The target is a response regulator transcription factor from Microbacteriaceae.

Target sequence: MHAPAFSRRAREAIARLGPPTSPRSPLSPLSPREAEVAELVGAGMTNREVAHRLFLSERTVENHVSNILQRLGLPNRAAVAAWVSRQHPA

Starting minibinder sequence: SPEEEAFYAAIAGLDNLISDYAYQGLLLNPKAQAKIKEMMDIAKENAPSSDEFKKELDGRIKNRKDRLSKEELDALRRMIEKAIA

Co-folded model of the target and the binder:
Amino acid sequence: MHAPAFSRRAREAIARLGPPTSPRSPLSPLSPREAEVAELVGAGMTNREVAHRLFLSERTVENHVSNILQRLGLPNRAAVAAWVSRQHPA
Amino acid sequence: SPEEEAFYAAIAGLDNLISDYAYQGLLLNPKAQAKIKEMMDIAKENAPSSDEFKKELDGRIKNRKDRLSKEELDALRRMIEKAIA
Repeated sequence: MHAPAFSRRAREAIARLGPPTSPRSPLSPLSPREAEVAELVGAGMTNREVAHRLFLSERTVENHVSNILQRLGLPNRAAVAAWVSRQHPA
Repeated sequence: SPEEEAFYAAIAGLDNLISDYAYQGLLLNPKAQAKIKEMMDIAKENAPSSDEFKKELDGRIKNRKDRLSKEELDALRRMIEKAIA
């Protein structure tokens, strides 16, 4: 699957102005909002449910998930849920 | 469309940036605010309508009312008001 195309200006702004490349902690490579979205995905929420919870559009949630996939090097949404599960050892 | 995709990507980027700076205690920092303003400008340039732009920016306040100080909320409101103007 190919990632959706972004305008060049928006892509450049996101790369330049987005979250610092420094990790929040050694245990969380995601930004605070990305980690929040990832946890909700791991809990089984749909994009609609996440959007309602966080006062976002579904389309904005789709972009958060896409950013999470890129940052973690994961292929799909199900892999995000698996990754989140591994962050919470019993 | 490519423009709509860019708009929602910019809103997600804005949402991340605000949360990141708030987490670091830097939301009132002028350099952080300048970056937030620049991302708002990119979103505005790609917005499908002024109403959709306003809606998405208002949402940045709504999901943070219980998380940010009054000063931080006021600063975000001012930045949003300027961006919409």

All structures, and all judgments of whether a substitution strengthens, weakens or preserves binding, are computed rather than measured.

## Binder positions 12 and 60

What does A12->L + R60->G do to the starting design, the first reference?

It is expected to reduce affinity sharply. In the reference, binder A12 on helix 1 rests against target N63 and H64, while binder R60 on helix 3 hydrogen-bonds to the backbone of target F55 and touches L56. The variant cannot be placed reliably on the target. Crowding by leucine or a helix loosened by glycine could be responsible.

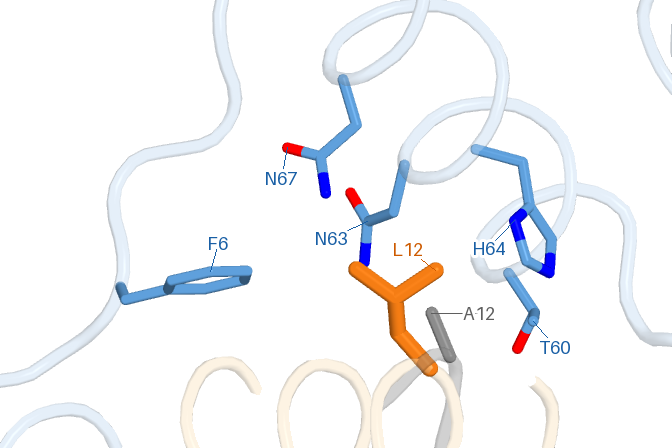
A12->L near target T60, N63, H64 and N67, with the old side chain gray, the new one orange and target residues blue. In every panel, a dashed line is a polar contact in that particular model; the text counts only contacts that most of the models share.

## Binder positions 62 and 64

How does K62->N + R64->K fare?

A large reduction in affinity is expected. On helix 3, binder K62 lies against target F55, and binder R64 sits near the similarly charged target R33. No dependable complex emerges for the variant. Asparagine may be too short to cover the aromatic ring, and lysine keeps the positive charge at 64, but their effects cannot be separated.

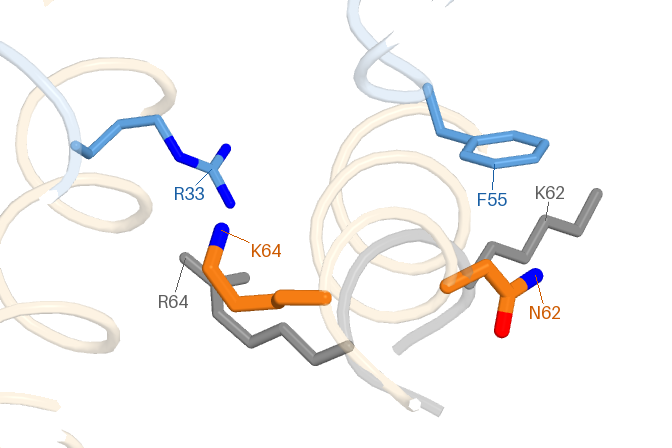
K62->N + R64->K laid onto the reference pose, with target R33 and F55.

## Binder positions 8 and 38

What follows from Y8->L + E38->F?

This pair is expected to reduce affinity greatly. Binder Y8 on helix 1 packs against target R59, and binder E38 on helix 2 forms a salt bridge with target R16 while touching target L17. The variant's binding mode is uncertain, but losing an aromatic face beside one arginine and a countercharge beside another could each be costly.

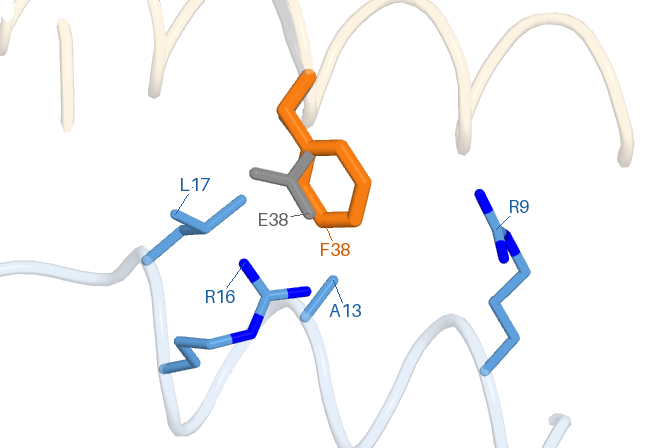
E38->F laid onto the reference pose, with target R9, A13, R16 and L17.

## Binder position 26

What is the effect of L26->Q?

It is expected to enhance affinity, and the variant becomes the reference. Neither residue at this loop position keeps a contact with the target. Elsewhere, binder Y21 comes to rest on target P20, and binder A12 leaves target N63. A polar side chain may suit the loop better, though the contacts offer no clear explanation.

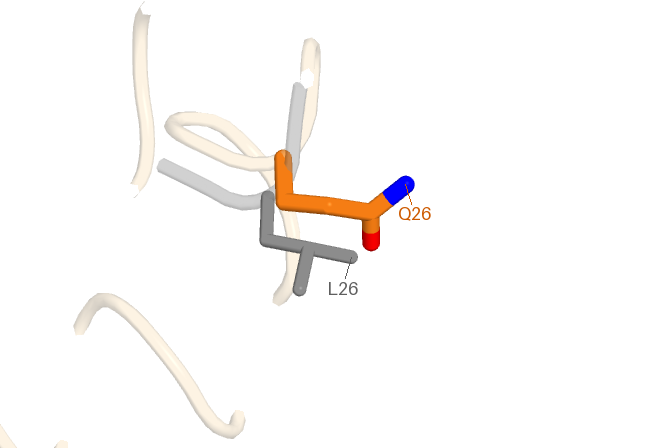
L26->Q, with no target residue close enough to draw.

## Binder position 24

How does Q24->L compare with the new reference?

Affinity is expected to be reduced. Binder Q24 on helix 1 only grazes target P20 and S22, whereas leucine packs against target P23. Binder E5 gains a hydrogen bond to target S7 and binder Y21 meets target P19, but binder D20 parts from target P32. The added contacts apparently do not make up for the rearrangement.

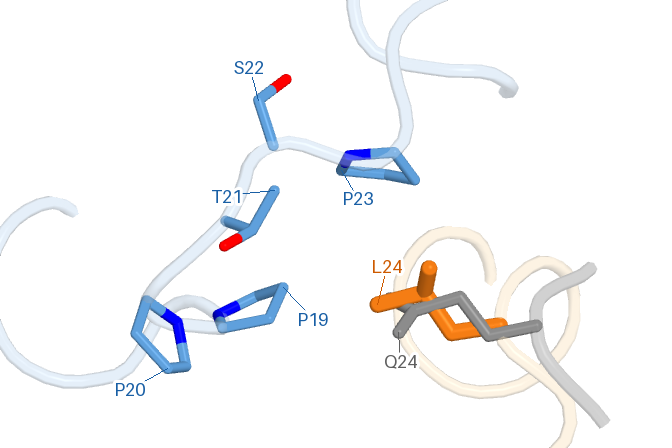
Q24->L beside the target stretch from P19 to P23.

## Binder position 11

What happens with I11->L?

The substitution is expected to reduce affinity severely. Binder I11 on helix 1 sits against target T60, which leucine hardly reaches. The salt bridge from binder D15 to target R33 also goes, as does the packing of binder D20 and Y21 on target P32 and P20. Since the side chains are isomers, shape probably matters here beyond hydrophobicity.

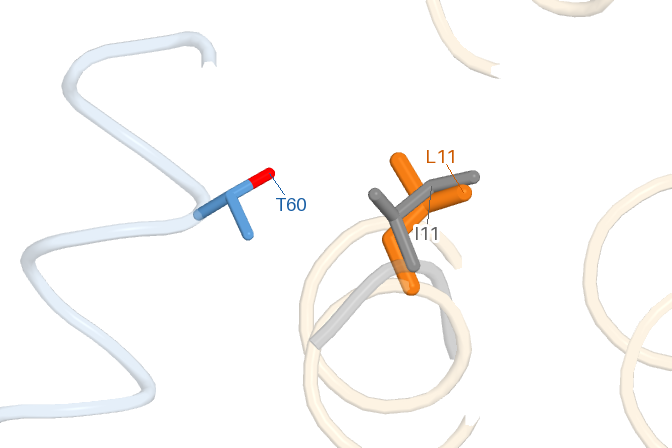
I11->L beside target T60.

## Binder position 63

Where does N63->E leave the design?

Its affinity is expected to be much reduced. Binder N63 on helix 3 hydrogen-bonds to target R33 and packs against target L54. Glutamate could in principle pair with the arginine, yet the variant finds no convincing placement. The site may prefer a short, neutral amide to a longer, charged group.

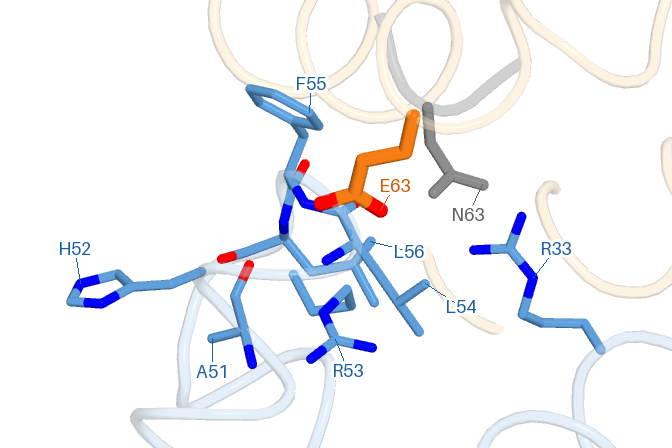
N63->E laid onto the reference pose, near target R33, L54, F55 and L56.

## Binder positions 21 and 24

What comes of Y21->F + Q24->L?

Together these helix 1 substitutions are expected to reduce affinity substantially. Binder Y21 touches target P20 in the reference; in the variant, F21 has no lasting contact and L24 meets that proline instead. Binder A12 regains target N63, but binder S19 and D20 lose their packing on target R33 and P32. Leucine at 24 is already unfavorable alone, so it probably contributes.

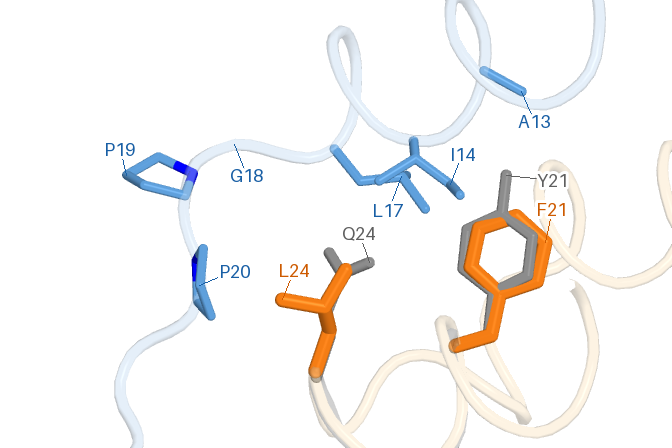
Y21->F + Q24->L near target L17, G18, P19 and P20, with the old binder laid onto the new pose.

## Binder positions 9 and 45

How does the binder respond to A9->Q + E45->W?

The expected result is a steep reduction in affinity. Binder A9 on helix 1 brushes target I14 and N63, and binder E45 on helix 2 just reaches target R9. The variant yields no trustworthy complex. Either larger side chain might obstruct docking, but such faint contacts do not settle the cause.

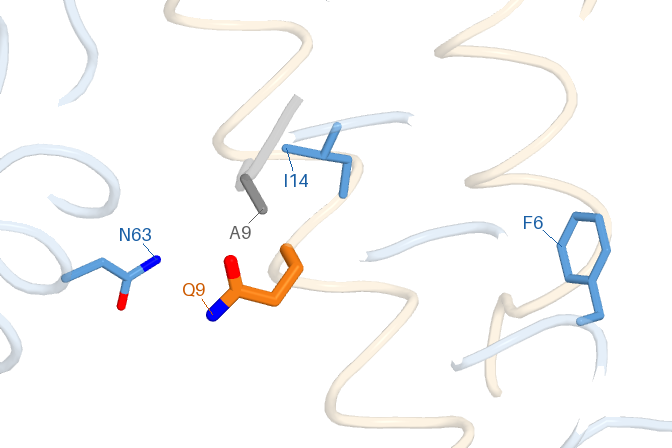
A9->Q with target F6, I14 and N63.

## Binder positions 17 and 60

What does L17->I + R60->D do?

It is expected to leave affinity about the same, so the reference stays. Binder L17 on helix 1 touches target P19, while binder R60 hydrogen-bonds to the backbone of target L54 and F55 and lies against L56. Neither replacement holds a steady contact. Binder E56 gains a hydrogen bond to target T60, and binder D20 leaves target P32. The arginine's interactions thus seem dispensable, or at least replaceable.

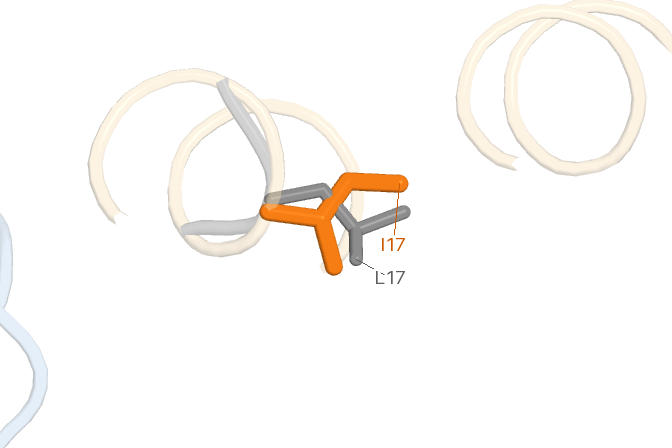
L17->I, with the old binder laid onto the new pose and no target residue close enough to draw.

## Binder position 12

What about A12->Q?

This is expected to reduce affinity markedly. In the reference, binder A12 touches target H64. Glutamine reaches target N63 as well, and binder Y8 gains a backbone hydrogen bond to that residue. However, binder N16 loses its hydrogen bond and packing with target E34. Extra bulk at 12 plausibly disturbs these polar contacts one helical turn away.

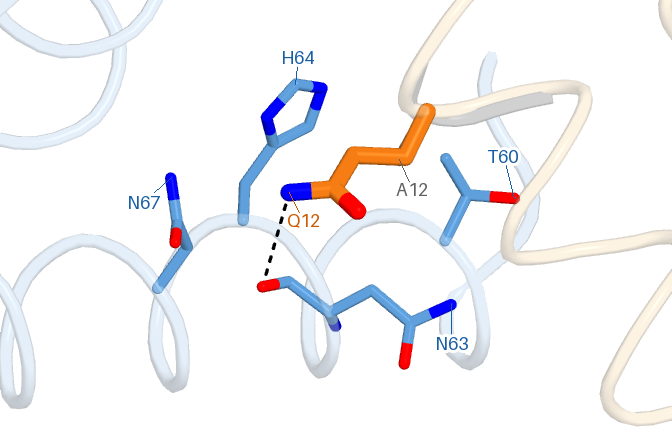
A12->Q among target T60, N63, H64 and N67.

## Binder positions 60 and 64

How does R60->I + R64->Y turn out?

The pair is expected to enhance affinity and joins L26->Q in the reference. Binder I60 gives up arginine's backbone hydrogen bonds and only skims target F55 and L56. Binder Y64 replaces a positive charge near target R33 with a hydrogen bond to it.

Elsewhere, binder S19 bonds to the backbone of target R33, binder A12 regains target N63, and binder E56 trades a bond to the backbone of target S57 for one to T60. Binder D20 and Y21 release target P32 and P20. Relief of charge repulsion is a plausible reason for the gain, though neither substitution is tested alone.

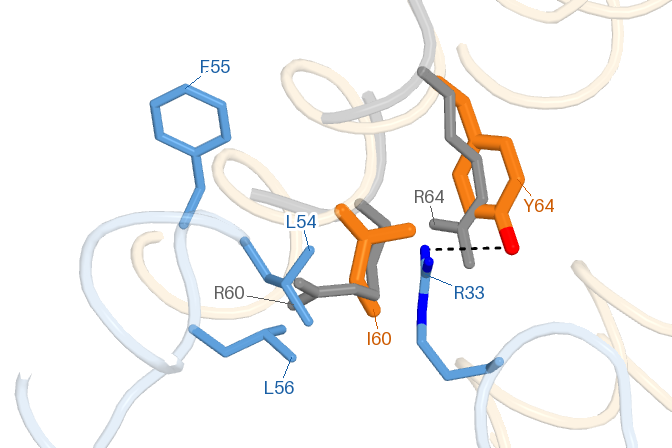
R60->I + R64->Y with target R33, L54, F55 and L56.

## Binder position 56

What is the outcome of E56->L?

Reduced affinity is expected. Binder E56 on helix 3 hydrogen-bonds to target S57 and T60, which leucine merely brushes. Binder Y64 gains packing on target R33, while binder A12 loses target N63. The target's hydroxyl groups here probably favor a hydrogen-bond acceptor over a hydrocarbon.

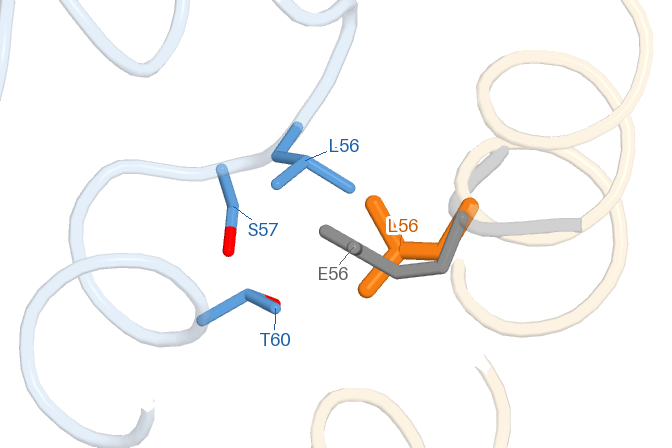
E56->L beside target L56, S57 and T60.

## Binder positions 58 and 61

What results from D58->L + I61->L?

These substitutions are expected to enhance affinity, and both are carried into the reference. Neither helix 3 position engages the target steadily before or after, and binder Y64 loses its hydrogen bond to target R33, so the contacts do not explain the gain. Leucine favors helices more than aspartate or isoleucine does, which may steady the binder's fold.

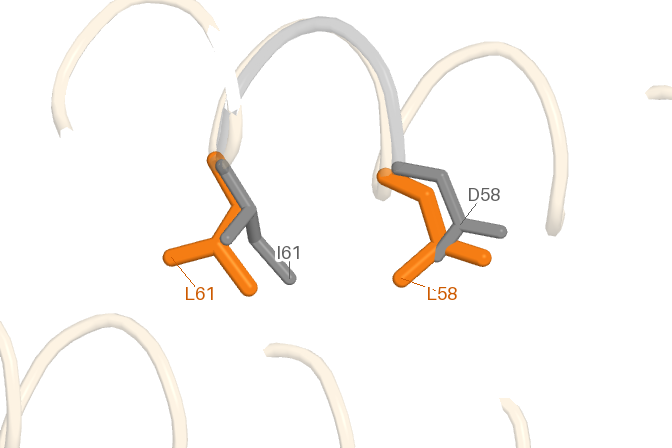
D58->L + I61->L, with no target residue near enough to show.

## Binder positions 21 and 66

How does Y21->F + D66->E compare?

Little change in affinity is expected, and the reference is kept. Binder position 21 on helix 1 and position 66 in a loop have no persistent target contact in either design. The hydrogen bond from binder Y64 to target R33 returns without evident benefit.

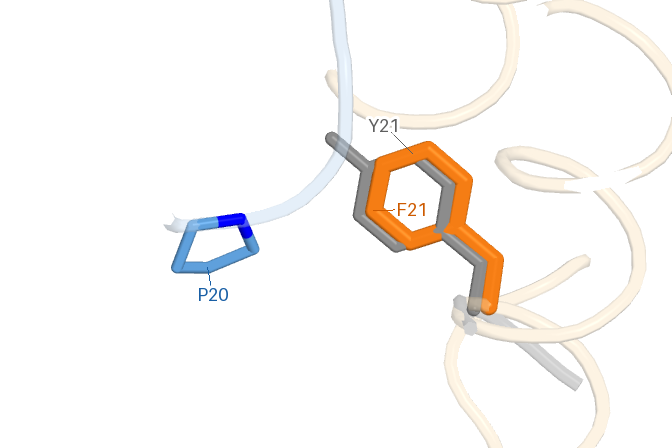
Y21->F near target P20.

## Binder positions 19 and 59

What happens with S19->Q + G59->V?

The variant is expected to reduce affinity drastically. Binder S19 on helix 1 nestles against target P32 and R33 and hydrogen-bonds to the latter's backbone. Binder G59 on helix 3 lightly touches target L54 and F55. No reliable arrangement is found with the larger residues, suggesting that at least one of these sites lacks room.

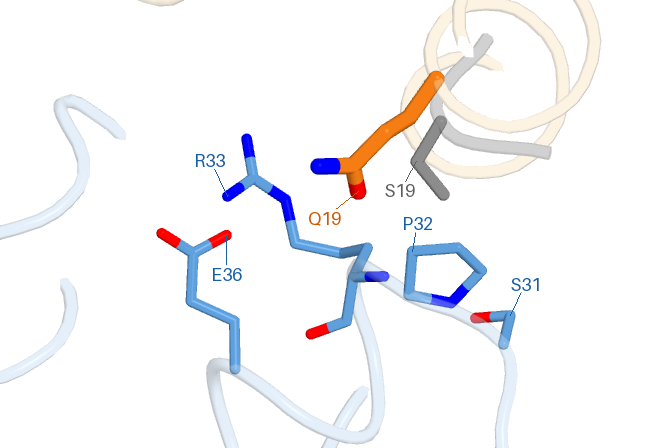
S19->Q with target S31, P32, R33 and E36.

## Binder positions 21 and 37

What is the effect of Y21->F + K37->E?

Affinity is expected to hold roughly level, and the pair is not adopted. Neither position has a regular target partner before or after, so the charge reversal on helix 2 appears tolerated. Neighboring binder E38 and M39 lose their packing on target L17 at no apparent net cost.

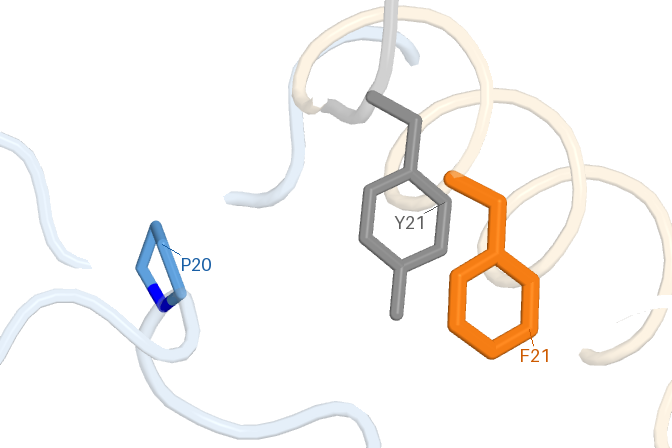
Y21->F shown with target P20.

## Binder position 21

What does Y21->F do by itself?

It is expected to leave affinity essentially unchanged, and the reference stands. Binder Y21 has no steady target contact, while phenylalanine leans on target P19. The hydroxyl seems unimportant, which points toward Q24->L in the earlier pairing, although the reference has since changed.

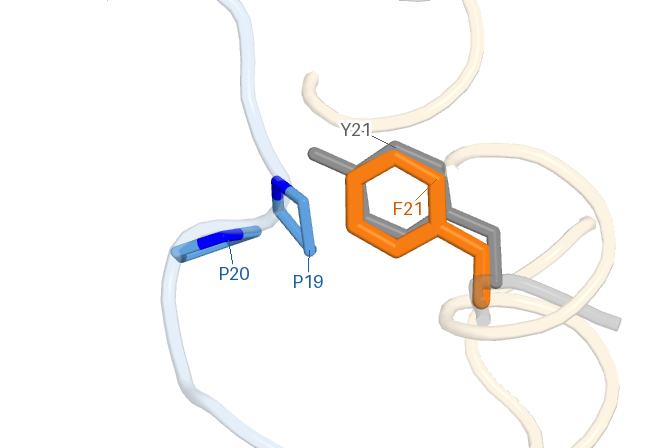
Y21->F beside target P19 and P20.

## Binder positions 10 and 12

How does A10->V + A12->Y fare?

It is expected to reduce affinity heavily. On helix 1, binder position 10 shifts from target I14 to target A10. Binder Y12 keeps alanine's contacts with target N63 and H64, packs on N67 and hydrogen-bonds to E34 and N67.

Binder A6, Y8 and D15 gain packing on target F6, S57 and L56, respectively. Yet binder D15 and S19 lose their packing on target H64 and P32, and binder E56 loses its bond to target T60. As with glutamine, bulk at 12 may displace the helix, though valine could contribute.

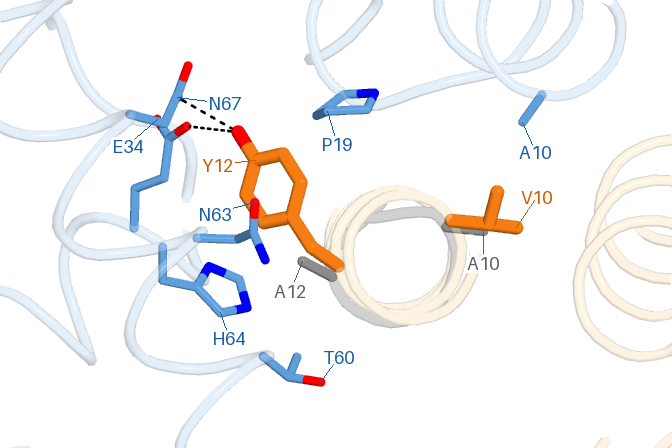
A10->V + A12->Y with target A10, E34, N63, H64 and N67.

## The resulting design

Which design comes out best?

It carries L26->Q + D58->L + R60->I + I61->L + R64->Y, which together are expected to enhance affinity greatly over the start. Its interface is predicted with confidence.

Final sequence: SPEEEAFYAAIAGLDNLISDYAYQGQLLNPKAQAKIKEMMDIAKENAPSSDEFKKELLGILKNYKDRLSKEELDALRRMIEKAIA

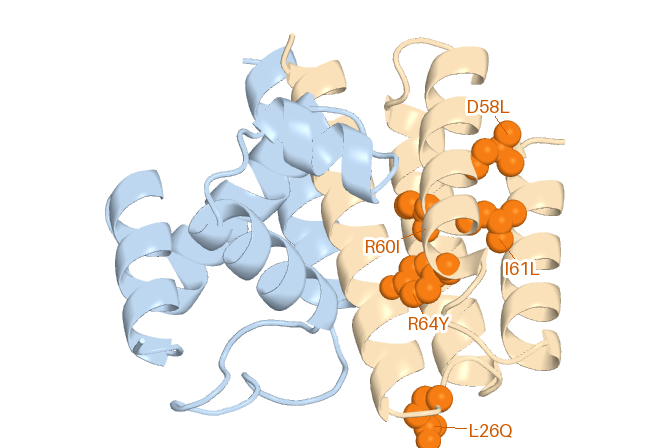
The whole final complex, with the target pale blue, the binder pale orange and side chains that differ from the start as orange spheres.

## What the target wants

What do the predictions favor?

They favor keeping helix 1 as the center of the interface. That means β-branched isoleucine at binder 11 against target T60, and small alanine at binder 12 against target N63 and H64. Acidic binder D15 pairs with target R33 and H64, the amide of binder N16 bonds to target S31 and E34, and small, polar binder S19 reaches the backbone of target R33. Acidic binder E4 and aromatic Y8 meet target R59.

On helix 2, binder E38 pairs with target R16, while hydrophobic binder M39 and I42 cover target A13, I14 and L17. On helix 3, the predictions favor glutamate at binder 56 for target S57 and T60, and asparagine at binder 63 for target R33, with binder K62 retained against target F55.

The predicted gains come from replacing binder arginines 60 and 64 together with neutral residues, and from changes away from the interface. The predictions argue against enlarging binder 12, placing leucine at 11, 24 or 56, or putting glutamate at 63, and against new contacts that come at the expense of the existing fit of helix 1.